Designing a minibinder for a Legionella feeleii transcriptional regulator

The target is the global DNA-binding transcriptional dual regulator of Legionella feeleii.

Target sequence: MSPVTETKSQSLMENNSFAQAIESEIRRFEKHDGISLYGLIMETVERALLQTIMNKCLYNQSRAARMLGLSRTNLRLKLRHYFGDKYFKGQVQL

Starting binder sequence: SEEELLLEFILNVIKEDKKKIREAKKEKKSKKLQIAIVIAARITNAFLAEMHKEISSKFSEEFRKKIRRIFKEFKKYLDKELDELEN

Folding the sequences together gives this model.
């Protein structure tokens, strides 16, 4: 019995599986205790989403909130959190 | 269009992660933090590369090829950054 054969099969499965790729990256991250993986990923994604939708809606907060399925109050809290005063000065880039 | 919106979102995610990586390097943040930022970016990129398929399946093959190329090129960038930090 040769352990080398099974090692190759595991490598191919890892390369061909989305779940295995994510698990591998999470295992690498475990070495970085004290750093928020959730924060790093979710803040990047949410900032990008908000930026994209605000541009689409020409900075109209009510329209963006409806498109995102958020209350206007919740949207405004997120916009302040990520961008400070950017969307509250009435600035529109047209 | 839905294609342009999806593309803009993907590019904004990549832009934000590139910015984090470059700023951490410029500000000479710890190697631990720099590696963590790159690993998180790799996870985000892999997740979006898989998840966008549900949305993009209705779009042209030309558009889908473009999206796949974008994710592939950013993965190459992230692989290089991680390798440099770990070696």
């Amino acid at each position: 019995m040769s352990p080398v054969t099974e090692t190759k099969s595991q490598s191919l499965m890892e390369n061909n599986s989305f779940a295995q790729a994510i698990e591998s990256e999470i295992r690498r991250f475990e070495k970085h205790d004290g750093i928020s993986l959730y924060g790093l990923i979710m803040e990047t994604v949410e900032r990008a989403l908000l930026q994209t939708i605000m541009n689409k809606c020409l900075y109209n907060q009510s329209r963006a909130a409806r498109m995102l399925g958020l209350s206007r109050t919740n949207l405004r809290l997120k916009l302040r959190h990520y961008f400070g005063d950017k969307y509250f000065k009435g600035q529109v880039q047209l | 269009s839905e294609e342009e919106l999806l593309l803009e979102f993907i590019l904004n995610v990549i832009k934000e992660d590139k910015k984090k990586i470059r700023e951490a390097k410029k500000e000479k943040k710890s190697k631990k933090l720099q590696i963590a930022i790159v690993i998180a970016a790799r996870i985000t990129n892999a997740f979006l590369a898989e998840m966008h398929k549900e949305i993009s399946s209705k779009f042209s093959e030309e558009f889908r090829k473009k999206i796949r190329r974008i994710f592939k090129e950013f993965k190459k960038y992230l692989d290089k950054e991680l390798d440099e930090l770990e070696n």

Every structure and binding outcome here comes from computation rather than experiment.

Our first step makes p.Leu5Phe, p.Leu33Lys and p.Leu82Phe, and this variant is predicted to bind less tightly than its parent, the starting design. In binder helix 1, Phe5 adds the target's Ile53 to its contacts with Thr52 and Lys56. Lys33, in helix 2, still meets target Ile35, while position 82, in helix 3, loses its faint touch on target Arg28. Packing also slips elsewhere, so no single culprit emerges.

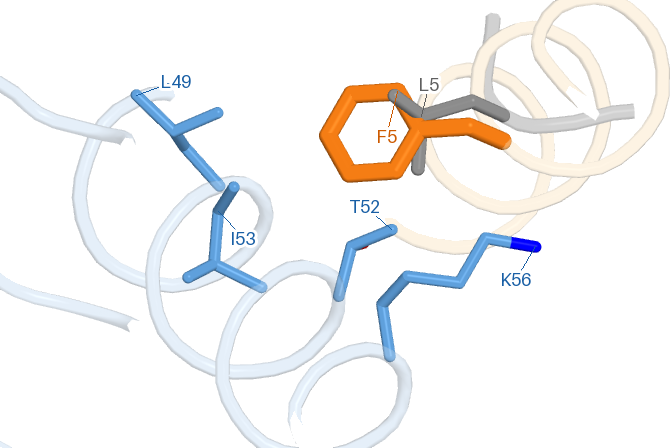
The p.Leu5Phe site beside target Thr52, Ile53 and Lys56, with the old side chain gray, the new one orange and target residues blue. Here and below, any dashes link polar atoms that lie close in one sampled model; some don't hold up in repeat predictions, and the text doesn't count them.

Given p.Lys32Ser, p.Ala40Ser and p.Thr44Ile, all in helix 2, predicted binding rises sharply. The binder's Thr44 only grazes the target, whereas Ile44 rests against its Ile41, Thr44 and Val45, plausibly covering a largely nonpolar patch. Ser32 trades lysine's packing and backbone hydrogen bond for a hydrogen bond to target His32, and Ser40 stays against target Leu40. The three share the credit, and this becomes the parent.

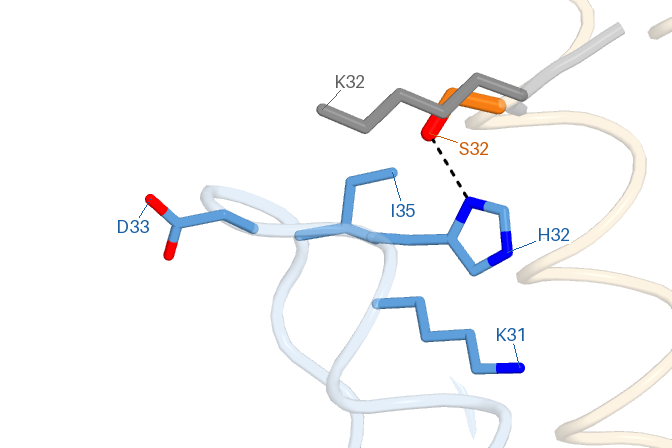
The p.Lys32Ser site with target His32, Asp33 and Ile35.

What p.Asp17Ala, p.Leu33Tyr and p.Ala46Leu do to predicted binding is strengthen it. In helix 2, Leu46 reaches target Ala21 and Ile22, filling space that alanine leaves open, and Tyr33 keeps the contact with target Ile35. In helix 1, Ala17 gives up a hydrogen bond to target Thr44, and Lys20 loses its hydrogen bonds too. Added nonpolar packing may outweigh those losses. We carry all three mutations into the new parent.

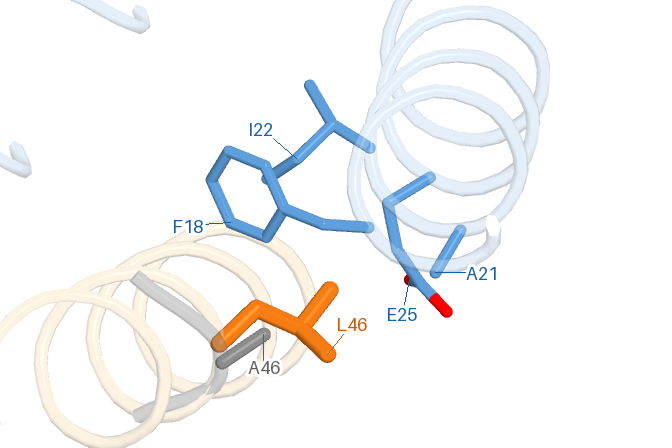
The p.Ala46Leu site with target Phe18, Ala21, Ile22 and Glu25.

The variant with p.Lys20Thr, p.Ile44Tyr and p.Leu46Tyr is expected to bind far less tightly. Thr20 exchanges a salt bridge with target Glu43 for a hydrogen bond to Arg47. Tyr44 keeps isoleucine's partners, and Tyr46 extends to target Phe18 and Glu25. Touching more need not help: these bulky, polar-tipped rings may suit the nonpolar surface poorly.

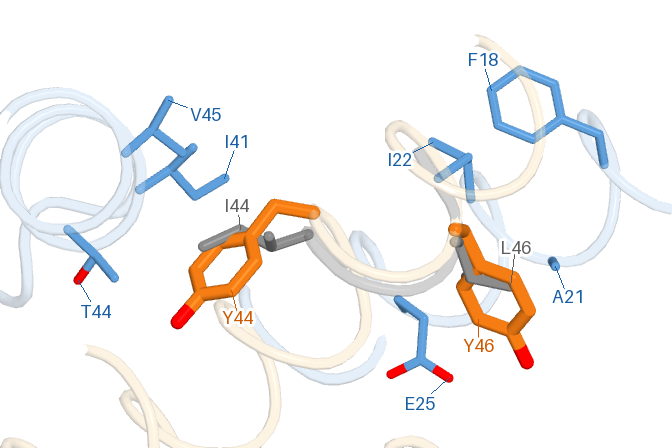
The p.Leu46Tyr and p.Ile44Tyr sites with target Phe18, Ala21, Ile22, Ile41 and Thr44.

With p.Arg42Gln, p.Leu82Phe and p.Glu86Asp, modelled binding drops. Gln42, in helix 2, still lies against target Glu25 but cannot form arginine's salt bridge. In helix 3, the shorter Asp86 loses the bridge to target Arg28, although Phe82 now leans on that residue. Binder Glu16 also loses its bridge to target Arg47, so weaker charge pairing is a likely explanation.

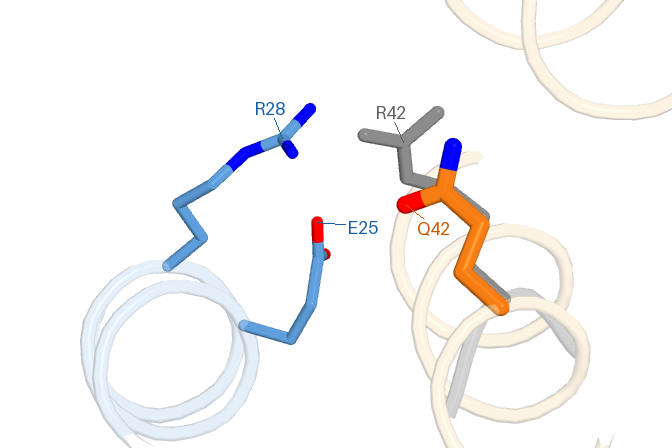
The p.Arg42Gln site with target Glu25 and Arg28.

The predicted effect of p.Glu8Trp, p.Arg42Glu and p.Ile44Val is to weaken binding. Trp8, in helix 1, spreads over target Thr52, Asn55 and Lys56 but forfeits the hydrogen bond to Asn55. Glu42 puts an acid beside target Glu25 in place of a salt bridge, and the smaller Val44 swaps target Thr44 for Val45. The lost polar pairings may be the cost.

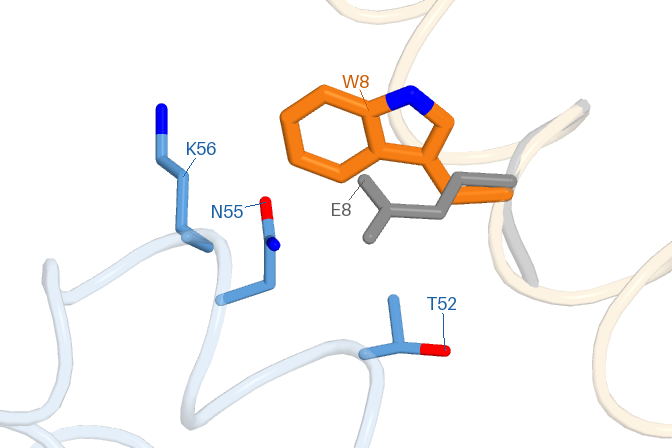
The p.Glu8Trp site with target Thr52, Asn55 and Lys56.

Next come p.Lys15Leu, p.Ile37Lys and p.Glu50Thr, giving a variant computed to bind less tightly. Position 15, in helix 1, loses its slight contact with target Gln51, and binder Glu16 stops hydrogen bonding to that residue. In helix 2, Thr50 stays on target Phe18 and Lys37 on target Leu40, where a charged side chain is probably a poorer partner than isoleucine.

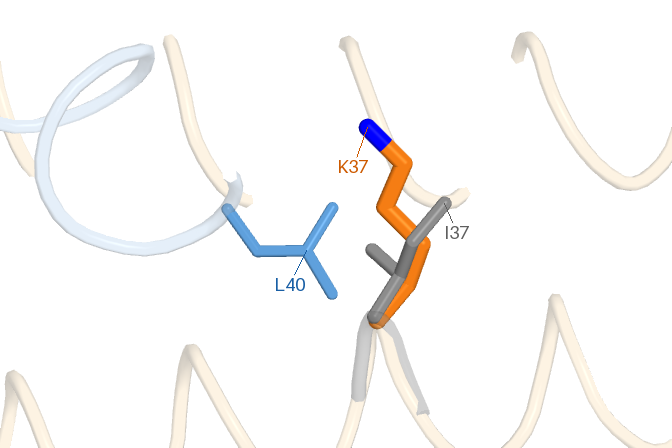
The p.Ile37Lys site with target Leu40.

Given p.Glu8Tyr, p.Ala36Met and p.Ile39Lys, predicted binding falls steeply. Tyr8 loses the hydrogen bond to target Asn55. In helix 2, Lys39 gains a salt bridge with target Glu25 but leaves Phe29. Met36 adds target His32 to alanine's partners, Phe29 and Ile35. The new bridge seems poor compensation for disturbing the packing around that aromatic ring.

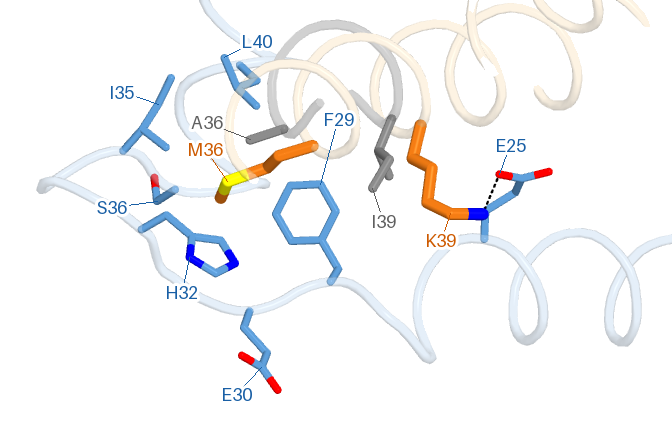
The p.Ala36Met and p.Ile39Lys sites with target Glu25, Phe29, His32 and Ile35.

What p.Phe9Ile, p.Ala36Gln and p.Glu86Arg do in the model is weaken binding greatly. In helix 1, Ile9 keeps target Leu49 but shifts from Ala48 to Thr52, and neighboring hydrogen bonds disappear. Gln36 reaches the backbone of target Glu30, though it may crowd a spot that fits alanine. Arg86 turns the attraction to target Arg28 into a meeting of like charges.

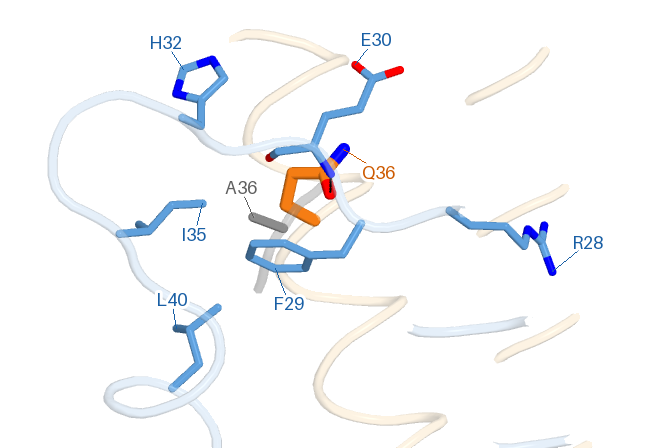
The p.Ala36Gln site with target Phe29, Glu30 and Ile35.

The variant carrying p.Phe9Asn, p.Ala36Ser and p.Arg42Ala is predicted to bind far less tightly. It has no reliable modelled placement on the target, so we cannot read its contacts. We can only note that it removes the ring against target Ala48 and Leu49, adds polarity beside target Phe29, and deletes the charge that pairs with target Glu25.

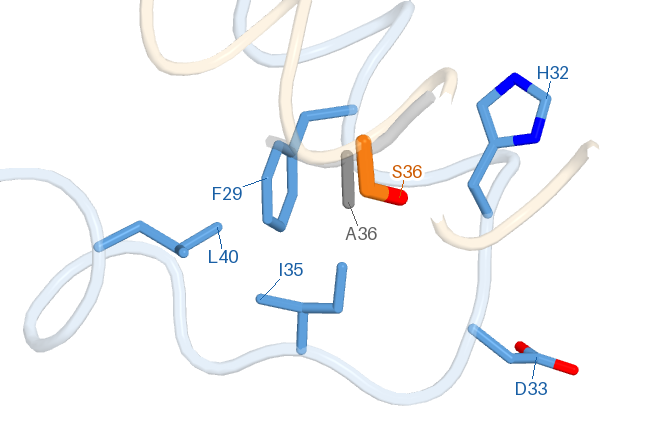
The p.Ala36Ser site with target Phe29, His32 and Ile35.

With p.Ile37Phe, p.Ile39Tyr and p.Phe47Trp, all in helix 2, expected binding drops sharply. Phe37 remains on target Leu40, Tyr39 keeps target Arg28 and Phe29 but loses Glu25, and Trp47 keeps target Phe18 while trading Ile22 for Val45. Each side chain grows, perhaps too much for the helix to seat well.

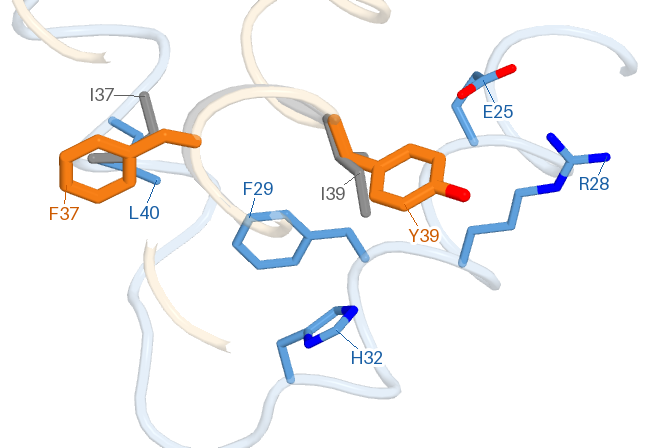
The p.Ile39Tyr and p.Ile37Phe sites with target Glu25, Arg28, Phe29 and Leu40.

The computed effect of p.Ile35Gln, p.Arg42Asn and p.Ile43Trp, again in helix 2, is to weaken binding greatly. Gln35 still meets target His32, but Asn42 loses the salt bridge to target Glu25. Trp43 adds target Ile22 and Ile26 to isoleucine's partners, Glu25, Leu37 and Ile41, and may be too large for that site.

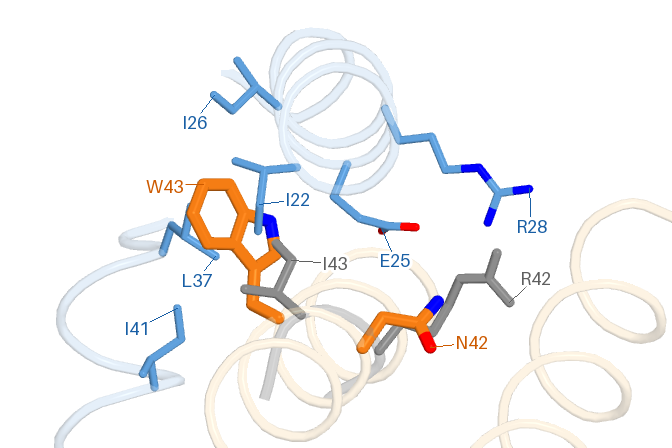
The p.Ile43Trp and p.Arg42Asn sites with target Ile22, Glu25, Ile26, Leu37 and Ile41.

Combining p.Asn12Val, p.Ala36Glu and p.Arg42Asp gives a variant predicted to bind much less tightly. Val12, in helix 1, keeps target Ala48 but cannot hydrogen bond to Thr52. Glu36 bonds to the target's loop backbone at Asp33 and Ile35, yet brings charge into nonpolar surroundings. Asp42 sets like charge against target Glu25, probably replacing attraction with repulsion.

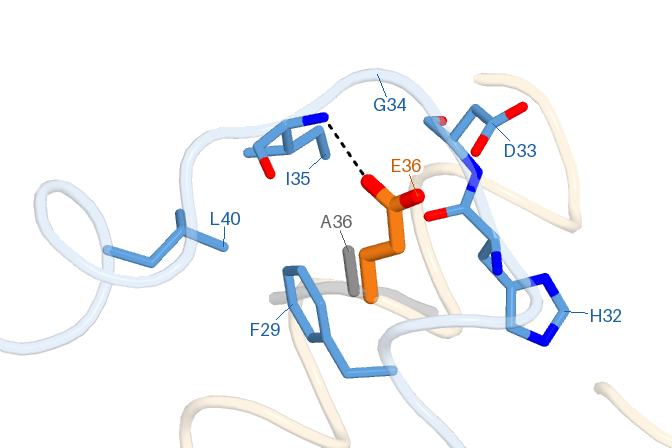
The p.Ala36Glu site with target Phe29, His32, Asp33 and Ile35.

Given p.Lys19Arg, p.Ile35Gln and p.Met51Gly, modelled binding stays about level, and we keep the parent. Position 19, in helix 1, remains a positive charge near target Arg47, Gln35 preserves the contact with target His32, and position 51, in helix 2, has no lasting contact either way. Since Gln35 is tolerated here, its earlier companions, Asn42 and Trp43, look likelier causes of that decline.

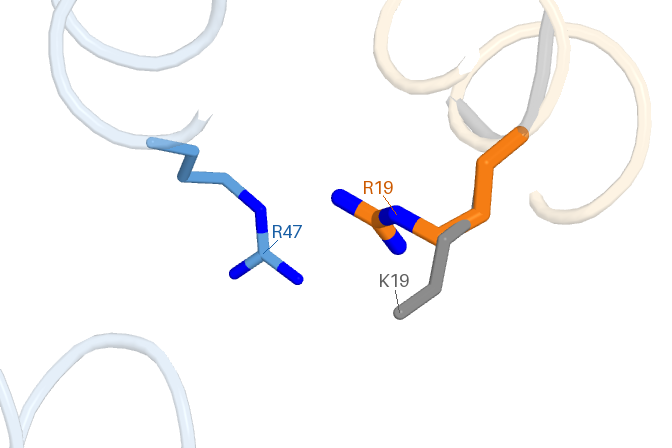
The p.Lys19Arg site with target Arg47.

What p.Asn12Met, p.Ser32Gln and p.Ile44Leu do to predicted binding is leave it roughly as is, so they are not adopted. Met12 trades the hydrogen bond to target Thr52 for packing on Gln51, and Gln32 still hydrogen bonds to target His32. Leu44 exchanges target Ile41 for Val45, apparently covering the patch comparably.

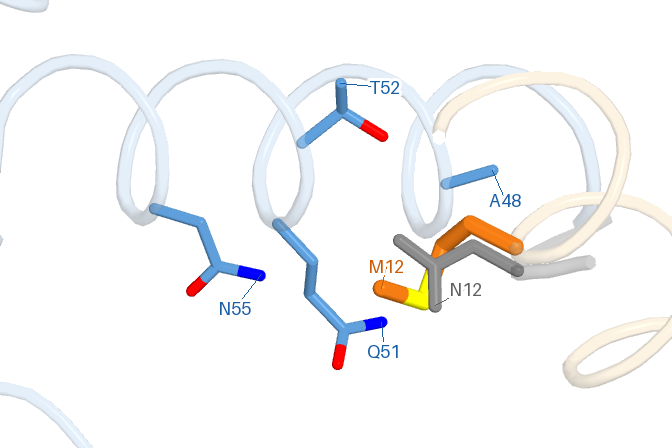
The p.Asn12Met site with target Ala48, Gln51 and Thr52.

The variant with p.Asn12Leu, p.Ile35Thr and p.Ile39Arg is expected to bind less tightly. Leu12 makes the same trade as methionine, while Thr35 loses touch with target His32. Arg39 keeps target Phe29 and bridges to Glu25, but places positive charge beside target Arg28. Binder Glu16 and Lys20 also lose polar contacts, so the cost may be spread out.

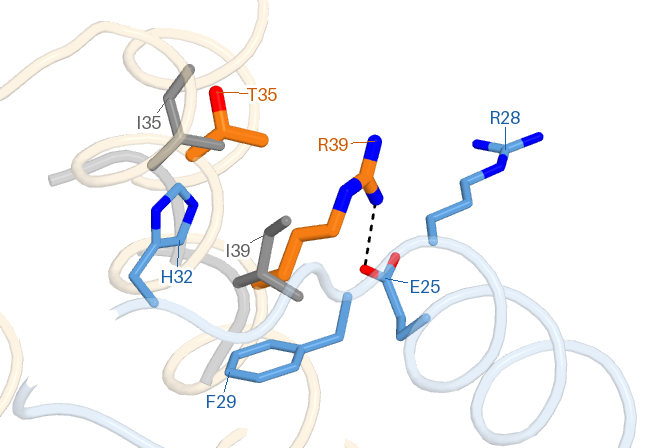
The p.Ile39Arg and p.Ile35Thr sites with target Glu25, Arg28, Phe29 and His32.

The best design overall is the parent from the third step, carrying p.Asp17Ala, p.Lys32Ser, p.Leu33Tyr, p.Ala40Ser, p.Thr44Ile and p.Ala46Leu. It is predicted to bind far more tightly than the start, with a confidently modelled interface.

Final binder sequence: SEEELLLEFILNVIKEAKKKIREAKKEKKSKSYQIAIVISARIINLFLAEMHKEISSKFSEEFRKKIRRIFKEFKKYLDKELDELEN

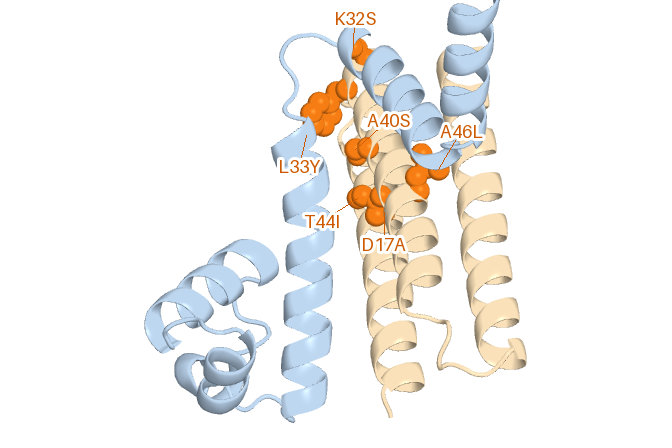
The whole final complex, with the target pale blue, the binder pale orange and side chains that differ from the start as orange spheres.

So what does this target want? Because mutations come in groups, preferences at single positions are inferences. The predictions favor moderately sized nonpolar side chains along binder helix 2: isoleucine or leucine at 44 by target Thr44, leucine at 46 on target Ala21 and Ile22, and isoleucines at 37, 39 and 43 against target Leu40, Phe29 and Ile41. They favor little Ala36 beside target Phe29, and the existing rings of binder Phe9 and Phe47 on target Leu49 and Phe18.

Around this core, they favor binder Arg42, Glu86, Lys20 and Glu16 paired with target Glu25, Arg28, Glu43 and Arg47, respectively, along with hydrogen bonds from binder Glu8 to target Asn55 and from a polar residue at 32 to target His32. They disfavor larger aromatics in the helix 2 core, bigger or polar residues at 36, positive charge at 37 or 39, and removing or reversing the charges at 42 and 86.